The target is a DUF4443 domain-containing protein from a Desulfurococcaceae archaeon.

Target sequence: MEVLVKVKKLYQPLRGIKPSFRAYHVFLALTSLRREGPLGRITLSRKLELGEAAVKTLVRRLRDSGLATVDRVAGVLLTEKGVEAAELLESLMIYLGPLELGPICGGCRTYGLVLKGFRKVLEDVGYLKLRDLVVREGADGALIVYCGDRPVMPVSGGFEEVAGTLSEVAQRSCSSGDILVISICCSNSSECSRAPIEAALDLLDP

Starting minibinder: MRRARRFARALIERVIGRLMRYLERLFLREHHLHRDLRPRDLSDEELAELYDLVYNIFEAIFPIDEEEFESFFFEFFFNRRR

Predicted starting complex, target first:
């Protein structure tokens, strides 16, 4: 909880100035540095699809918060506190990126996020709230699957069993108690493909 | 506002058309309907069941109102079949 507050401050306005990067940029920066760090600013710019000026600001905020340091040769790397923050985020959610779901998506692309242990939370909050948050963040729709041996999709009045490629993706990507959130993107944008991350972080905000 | 609604409808029609074809096959099989059965071959009762099933799935994925979906559903299934 304290780490989530510190992470949130990274993308909040500072002295009235709102950064041009968003919550999903912070998530991807921390998790990319954890997995592949140290990384240079140019590599971060490419991975985050974020301009160099915005990356410079993001890195400065990571440094000022004690989450990262900059080595002149190796690039940006996480501190012990940065590793703890990244590991906490990864314990809550795993970004799968683009999914190959075949005919269910038609001509639209789909991007997946696993929310670990989130089924009970979503049963209390309501699956339509998460769906609406994903759409608000730029998706054309959001497909929500409750993971398990027989993955199901919550609908009005009950559940629908999923089958085929979607069932296979759910079974290999997540476990009982987890949620698979899929943004449906009929126009290609970073906002749509990362909408599940942005929506999940907003939902976790106290 | 009229321009935004026309864009949203065109987008919905493109996505709905492809997604509904896949879901129709998936859920007709689930409810033990013949896979070669076409909407015009369904009784009024069977068509209402299909409509409710597809609507409930679409409502869970897309934030659309029922009146807009109903109009689109019958246009999609009956105009394409004629």
């Amino acid at each position: 909880m304290e780490v989530l507050v510190k992470v949130k401050k990274l993308y909040q306005p500072l002295r009235g100035i709102k950064p041009s990067f968003r919550a999903y940029h912070v998530f991807l920066a921390l998790t990319s540095l954890r997995r592949e760090g140290p990384l240079g600013r140019i590599t971060l710019s490419r991975k985050l699809e974020l301009g160099e000026a915005a990356v410079k600001t993001l890195v400065r905020r990571l440094r000022d918060s004690g989450l990262a340091t900059v080595d002149r040769v190796a690039g940006v790397l996480l501190t012990e506190k940065g590793v703890e923050a990244a590991e906490l985020l990864e314990s809550l959610m795993i970004y799968l990126g683009p999914l190959e779901l075949g005919p269910i998506c038609g001509g639209c692309r789909t991007y997946g996020l696993v929310l670990k242990g989130f089924r009970k939370v979503l049963e209390d909050v309501g699956y339509l709230k998460l769906r609406d948050l994903v759409v608000r963040e730029g998706a054309d729709g959001a497909l929500i699957v409750y993971c398990g041996d027989r993955p199901v999709m919550p609908v009005s009045g009950g559940f629908e069993e999923v089958a085929g490629t979607l069932s296979e993706v759910a079974q290999r990507s997540c476990s009982s108690g987890d949620i698979l959130v899929i943004s449906i993107c009929c126009s290609n944008s970073s906002e749509c493909s990362r909408a599940p991350i942005e929506a999940a972080l907003d939902l976790l905000d106290p | 506002m009229r321009r935004a609604r026309r864009f949203a409808r065109a987008l919905i029609e493109r996505v709905i058309g492809r997604l509904m074809r896949y879901l129709e096959r998936l859920f007709l099989r689930e409810h033990h309907l013949h896979r070669d059965l076409r909407p015009r071959d369904l009784s009024d009762e069977e068509l209402a069941e299909l409509y409710d099933l597809v609507y409930n799935i679409f409502e869970a994925i897309f934030p659309i109102d029922e009146e807009e979906f109903e109009s689109f559903f019958f246009e999609f299934f009956f105009n394409r079949r004629r």

All structures and binding outcomes described here are computed, and none has been measured.

## Design 1

The binder takes three substitutions: Glu30 to Trp, Ile57 to Ala and Phe62 to Tyr. Glu30 has no lasting partner. Ile57 rests on the target's Met153 and Glu160, and Phe62 on its Asp140, Gly141 and Ile184, with a backbone hydrogen bond to Arg131. The combination is predicted to destabilize the complex. No reliable binding mode emerges, so the cause is unclear, and the starting design remains the current lead.

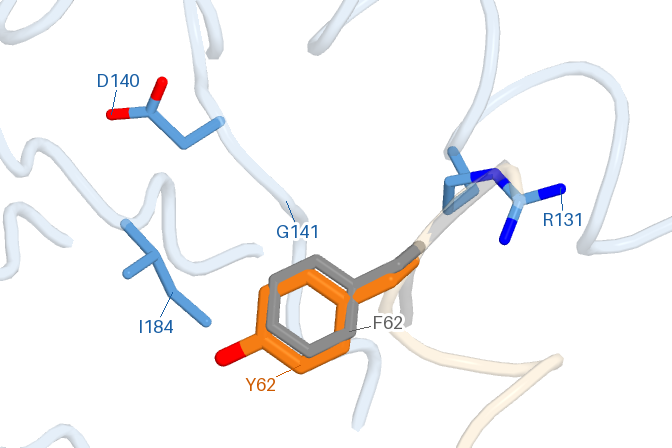
Phe62 to Tyr near Arg131, Asp140, Gly141 and Ile184, with the old side chain gray, the new one orange and target residues blue. Dashes in these pictures mark polar contacts in a single prediction; the text counts only contacts that most of the models share.

## Design 2

Binder Arg9 to Asn, away from the interface, accompanies Arg18 to Asn, where the arginine touches the target's Gly106. Predicted stability is essentially unchanged, and neither is kept. Asn18 meets target Cys105 instead, perhaps an even trade.

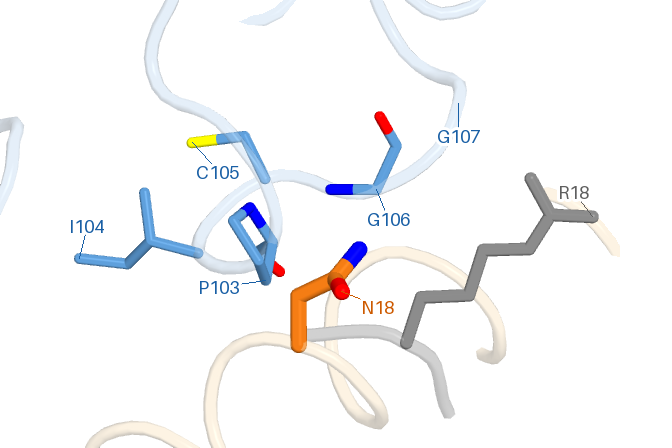
Arg18 to Asn beside target residues Pro103 through Gly107.

## Design 3

The binder substitutions are Leu19 to Ile, Arg29 to Asn and Ile57 to Glu. Leu19 grazes target Ile104, Arg29 has no regular partner, and Ile57 contacts target Met153 and Glu160. This set is computed to be unfavorable and is dropped. The binder shifts and Ile19 loses touch with the target. Glu57 still meets Met153 but brings a negative charge close to Glu160, so repulsion probably contributes.

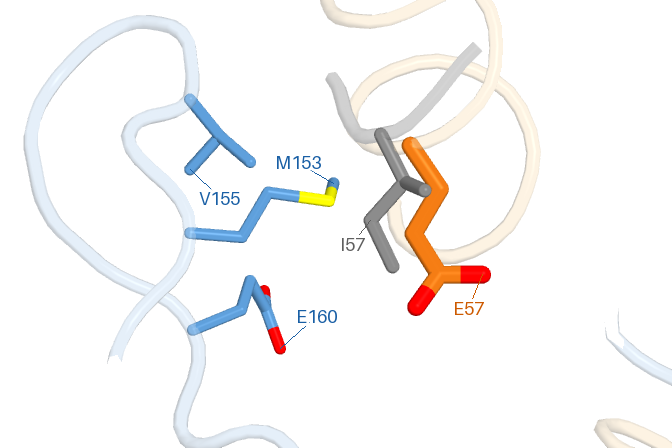
Ile57 to Glu near target Met153, Val155 and Glu160.

## Design 4

Binder Glu30, which lacks a partner, changes to Arg, and Ile57, lying against target Met153 and Glu160, changes to Val. The pair is predicted to stabilize the complex and becomes the current lead. Arg30 forms a salt bridge with Glu160, Val57 keeps the hydrophobic contact with Met153, and binder Leu53 now reaches Glu160. Charge pairing is a plausible reason, though the valine's share cannot be separated.

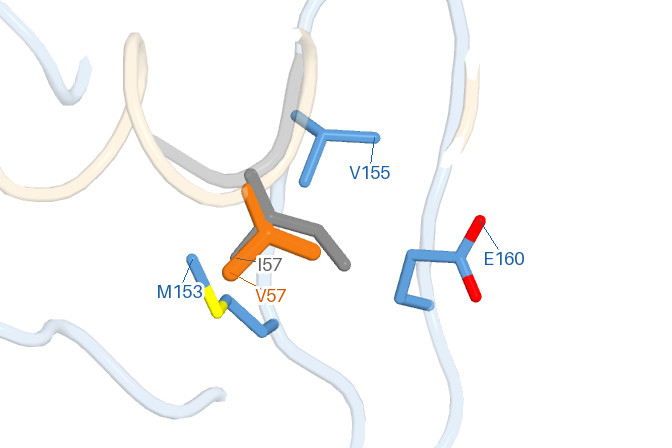
Ile57 to Val with target Met153, Val155 and Glu160.

## Design 5

Binder Ala60 to Ile is paired with Ile61 to Asn. Ala60 touches target Val155, and its backbone hydrogen-bonds to Arg131. Ile61 sits against target Gly141, Leu143 and Met153 and forms a backbone-to-backbone hydrogen bond with Ala142. The computed effect is strongly unfavorable, and the current lead stands. The binder cannot be placed with confidence. Crowding at position 60 or a polar amide among hydrophobic neighbors at 61 could be responsible.

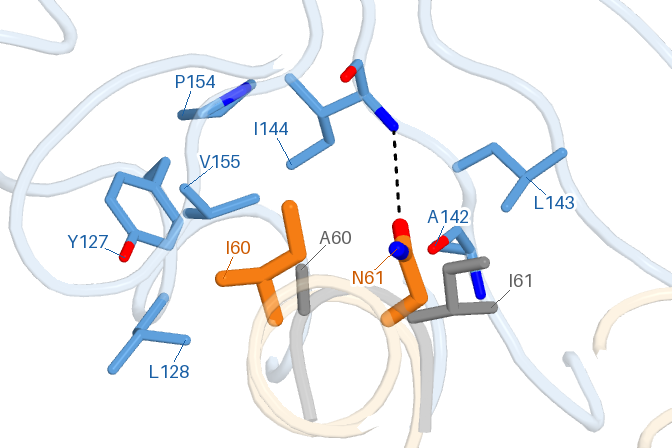
Ile61 to Asn and Ala60 to Ile, with target residues including Tyr127, Leu128, Ala142, Leu143 and Val155.

## Design 6

In the binder, Leu19 to His is combined with Phe62 to Glu. Leu19 contacts target Ile104, while the Phe62 ring lies on target Asp140, Gly141 and Ile184. Together they are predicted to destabilize the complex severely and are discarded. No dependable bound structure results. Both remove hydrophobic surface, and Glu62 might also be repelled by Asp140.

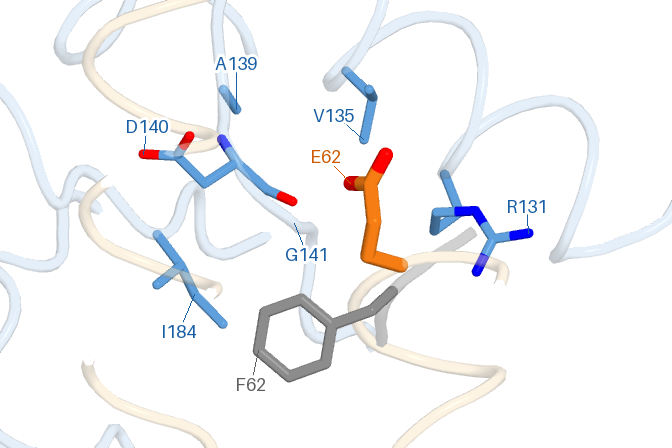
Phe62 to Glu, laid onto the earlier design's pose, near target Arg131, Asp140, Gly141 and Ile184.

## Design 7

Binder Val15, which touches target Cys108, changes to Phe, and Leu26, which has no consistent contact, changes to Gln. The result is computed to be favorable, and both pass into the current lead. Phe15 reaches target Cys105 and Ile184, which binder Phe62 no longer touches. The binder's Ile12 and Arg14 gain contacts with target Cys186 and Gly106, respectively, and its Arg18 hydrogen-bonds to the backbone of target Pro103. As Gln26 stays clear, the likelier cause is the larger ring filling a hydrophobic site.

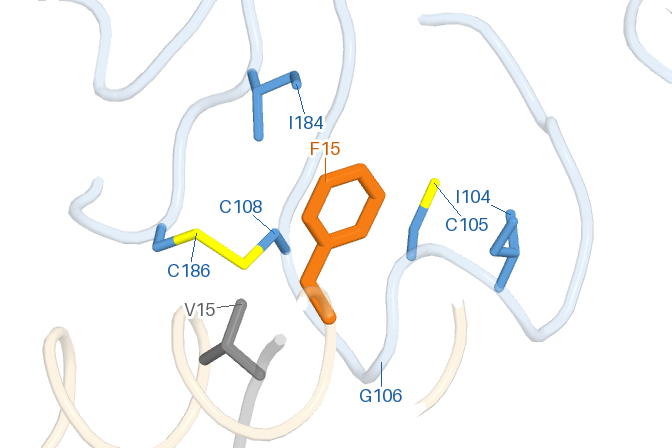
Val15 to Phe among target Ile104, Cys105, Cys108, Ile184 and Cys186.

## Design 8

The binder receives Leu11 to Arg, Ile12 to Val and Arg18 to Asn. Leu11 contacts target Gly107 and Cys186, and Ile12 also meets Cys186. Arg18 lies along target Ile104 and Gly106 and hydrogen-bonds to the Pro103 backbone. These substitutions are predicted to stabilize the complex, giving a new current lead.

Arg11 keeps the leucine's contacts and adds a hydrogen bond to the Cys186 backbone, Val12 also touches target Asp140, and Asn18 bonds to the backbones of both Pro103 and Ile104. Satisfying exposed backbone groups may explain the gain. Asn18 brought no net benefit in design 2, so it may depend on its new neighbors or contribute little.

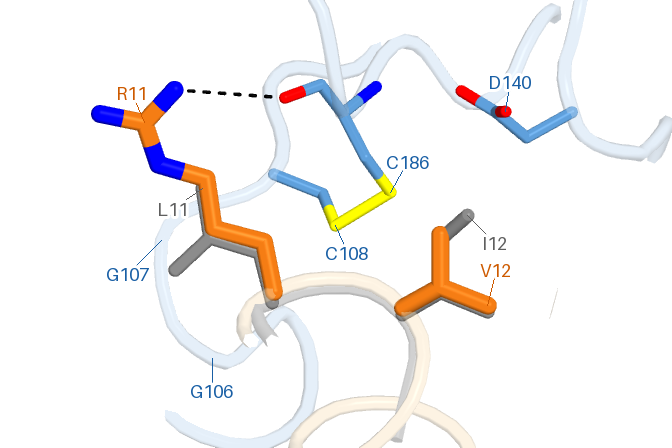
Leu11 to Arg and Ile12 to Val near target Gly107, Asp140 and Cys186.

## Design 9

Here the binder has Val12 to Ile, Asn18 to Asp and Tyr22 to His. Val12 contacts target Asp140 and Cys186, Asn18 bonds to the target backbone at Pro103 and Ile104, and Tyr22 leans on Ile104. The calculation finds the set unfavorable, and it is not retained. His22 still meets Ile104, but Ile12 loses Asp140, and the backbone bonds from positions 11 and 18 disappear, despite a new salt bridge from binder Arg2 to Asp140. Aspartate lacks asparagine's hydrogen-bond donor, which may account for part of the loss.

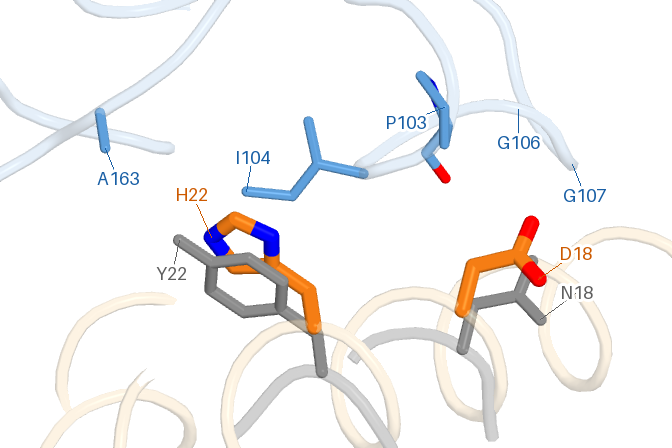
Asn18 to Asp and Tyr22 to His near target Pro103, Ile104, Gly106 and Ala163.

## Design 10

Binder Leu19, in contact with target Ile104, changes to Gln, and Arg30, salt-bridged to target Glu160, changes to Phe. This design is predicted to destabilize the complex greatly and is set aside. Gln19 still touches Ile104, but Phe30 finds no partner, and binder Tyr22 and Leu53 separate from Ile104 and Glu160, respectively. The missing charge pair and a more polar cover for Ile104 probably both matter.

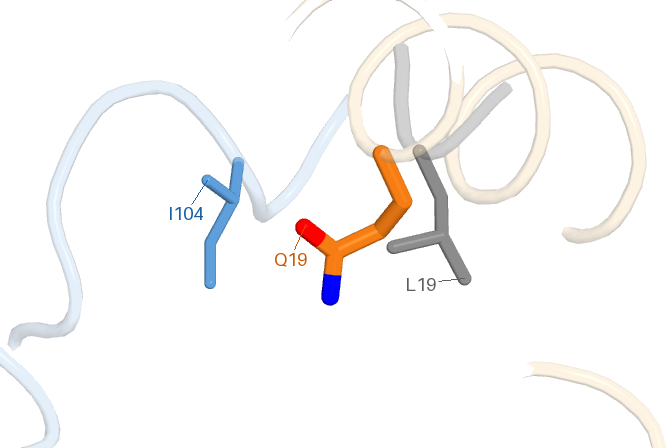
Leu19 to Gln beside target Ile104.

## Design 11

Binder Val12 to Met accompanies Ile61 to Trp. Val12 meets target Asp140 and Cys186, while Ile61 contacts target Leu143 and Met153 and bonds to the Ala142 backbone. The pair is computed to be unfavorable, leaving the current lead in place. Both new residues preserve these contacts and Trp61 adds target Ile184, although binder Asn18 no longer rests against Ile104. The contacts do not readily explain the result.

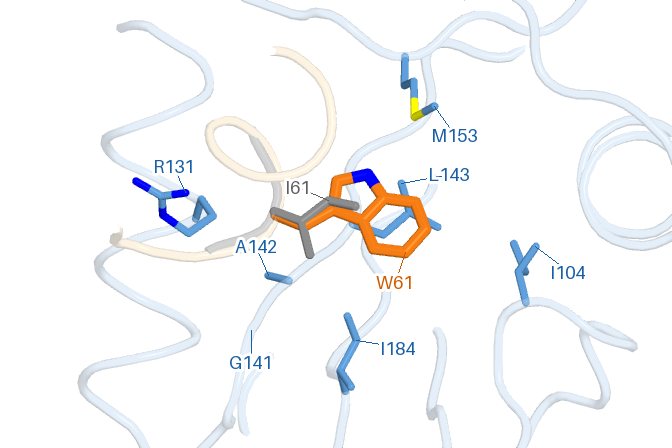
Ile61 to Trp among target Ala142, Leu143, Met153 and Ile184.

## Design 12

The binder substitutions are Phe15 to Tyr and Pro63 to His. Phe15 nestles against target Ile104, Cys105 and Ile184, and Pro63 against target Arg131 and Val135. They are predicted to destabilize the complex, and neither is adopted. Tyr15 exchanges Ile104 for Cys108, His63 only brushes Arg131 and Asp132, and binder Asn18 loses its bond to target Pro103. The added hydroxyl may unsettle the ring, and histidine seems to fit less closely than proline.

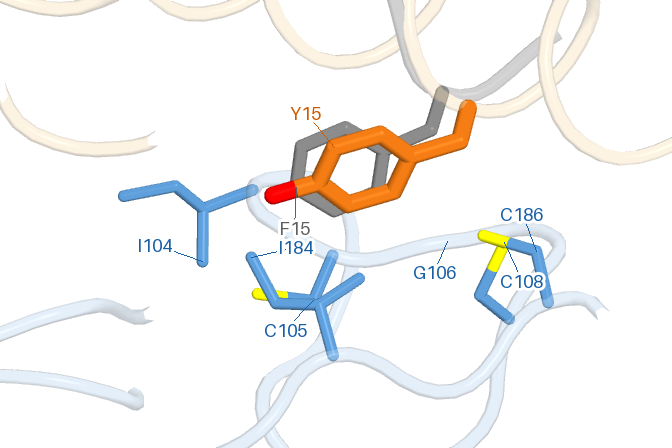
Phe15 to Tyr near target Ile104, Cys105, Cys108 and Ile184.

## Design 13

Binder Phe15 to Ser and Phe62 to Met replace the rings that contact, respectively, the target's Ile104, Cys105 and Ile184 and its Asp140 and Gly141. The computed outcome is unfavorable, so both phenylalanines stay. Ser15 only skims the target, and Met62 retains just the backbone bond to target Arg131. Reduced packing at both sites is the likely cost.

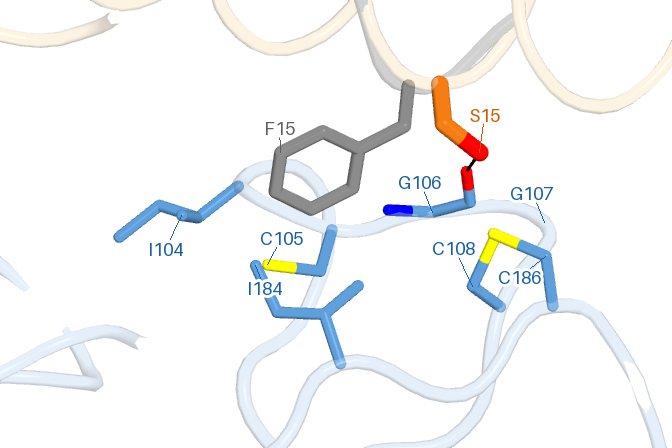
Phe15 to Ser near target Ile104, Cys105, Gly106 and Ile184.

## Design 14

Binder Asn18, which bonds to the backbone of target Pro103 and Ile104, changes to Gly. Arg30, the partner of target Glu160, returns to Glu. Together these are predicted to destabilize the complex and are not kept. Gly18 has no side chain to offer hydrogen bonds, and Glu30 cannot pair with another acid. Either loss could explain the outcome, as could glycine's tendency to loosen a helix.

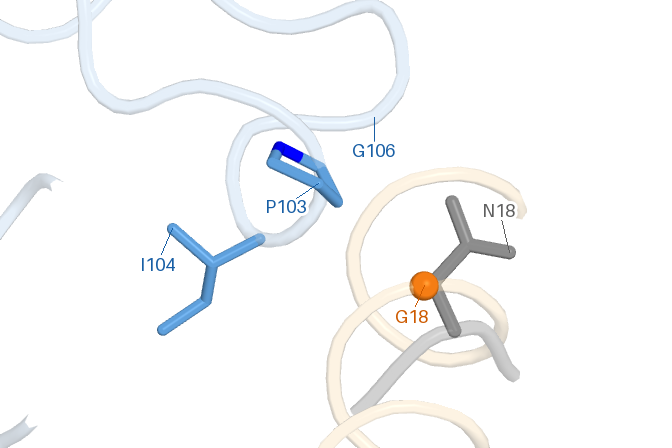
Asn18 to Gly beside target Pro103, Ile104 and Gly106.

## Design 15

Glu45 to Asp, Tyr51 to Phe and Arg81 to Gly alter binder positions with no persistent target contact. The computed effect is neutral, and the current lead is retained. The replacements also stay clear of the target, which probably explains the indifference.

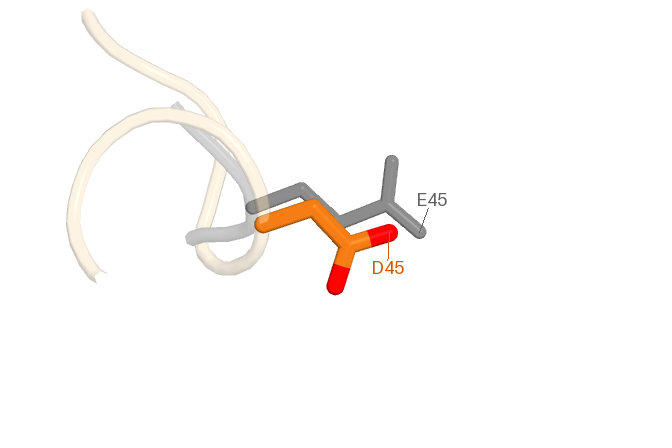
Glu45 to Asp, with no target residue close enough to be drawn.

## Design 16

Binder Arg30 to Lys changes the partner of target Glu160, and Ile61 to Val changes the residue against target Leu143 and Met153. These conservative substitutions are computed to be unfavorable and are dropped. Lys30 only grazes Glu160, while Val61 keeps Leu143 and the Ala142 backbone bond but loses Met153. Both side chains are smaller, suggesting that reach matters alongside chemical type.

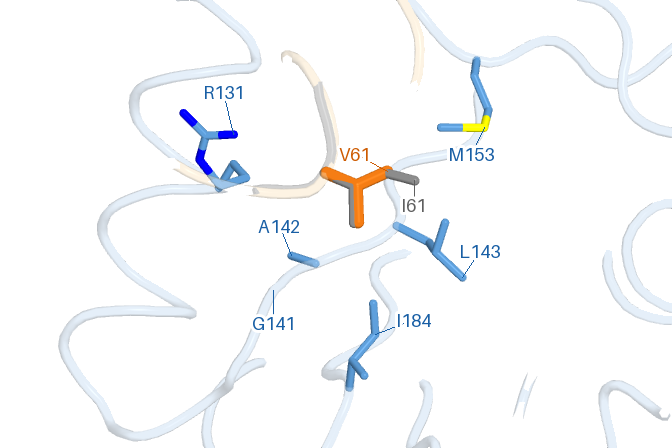
Ile61 to Val near target Ala142, Leu143 and Met153.

## Final design

Design 8 is the best overall, with a confidently modelled interface and far better predicted binding than the start. It carries Arg11, Val12, Phe15, Asn18, Gln26, Arg30 and Val57.

Final sequence: MRRARRFARARVERFIGNLMRYLERQFLRRHHLHRDLRPRDLSDEELAELYDLVYNVFEAIFPIDEEEFESFFFEFFFNRRR

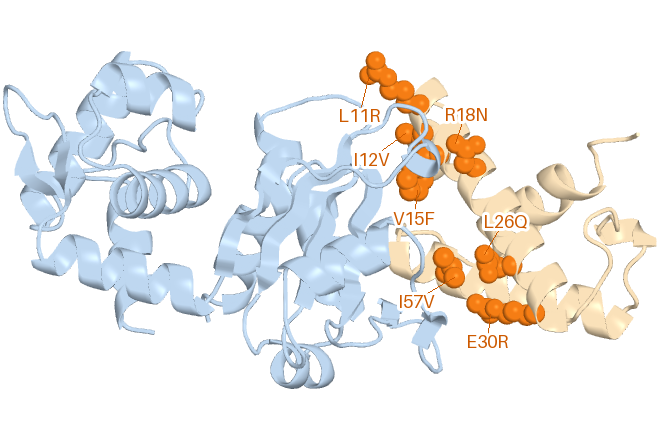
The final complex, with the target pale blue, the binder pale orange and side chains that differ from the start as orange spheres.

Because substitutions were always made in groups, preferences at single positions are inferences. Along the binder's second helix, the predictions favor Phe15 against the target's Ile104, Cys105 and Ile184, with Leu19 and Tyr22 also covering Ile104 and a compact Val12 by Cys186. They favor hydrogen-bond donors at binder positions 11, 14 and 18 for the target backbone at Cys186, Gly106 and Pro103–Ile104, and arginine at 30 to reach target Glu160.

In the third helix and following loop, they favor hydrophobic side chains of well-matched size: Val57 on target Met153, Ala60 on Val155, Ile61 on Leu143 and Met153, Phe62 on Asp140 and Gly141, and Pro63 on Arg131 and Val135. This stretch also makes backbone hydrogen bonds to target Arg131 and Ala142.

The predictions disfavor acidic binder residues near the target's Glu160 or Asp140, polar replacements at the hydrophobic positions, loss of Arg30, and either enlarging or trimming Ile61. Binder positions 45, 51 and 81 appear tolerant of change.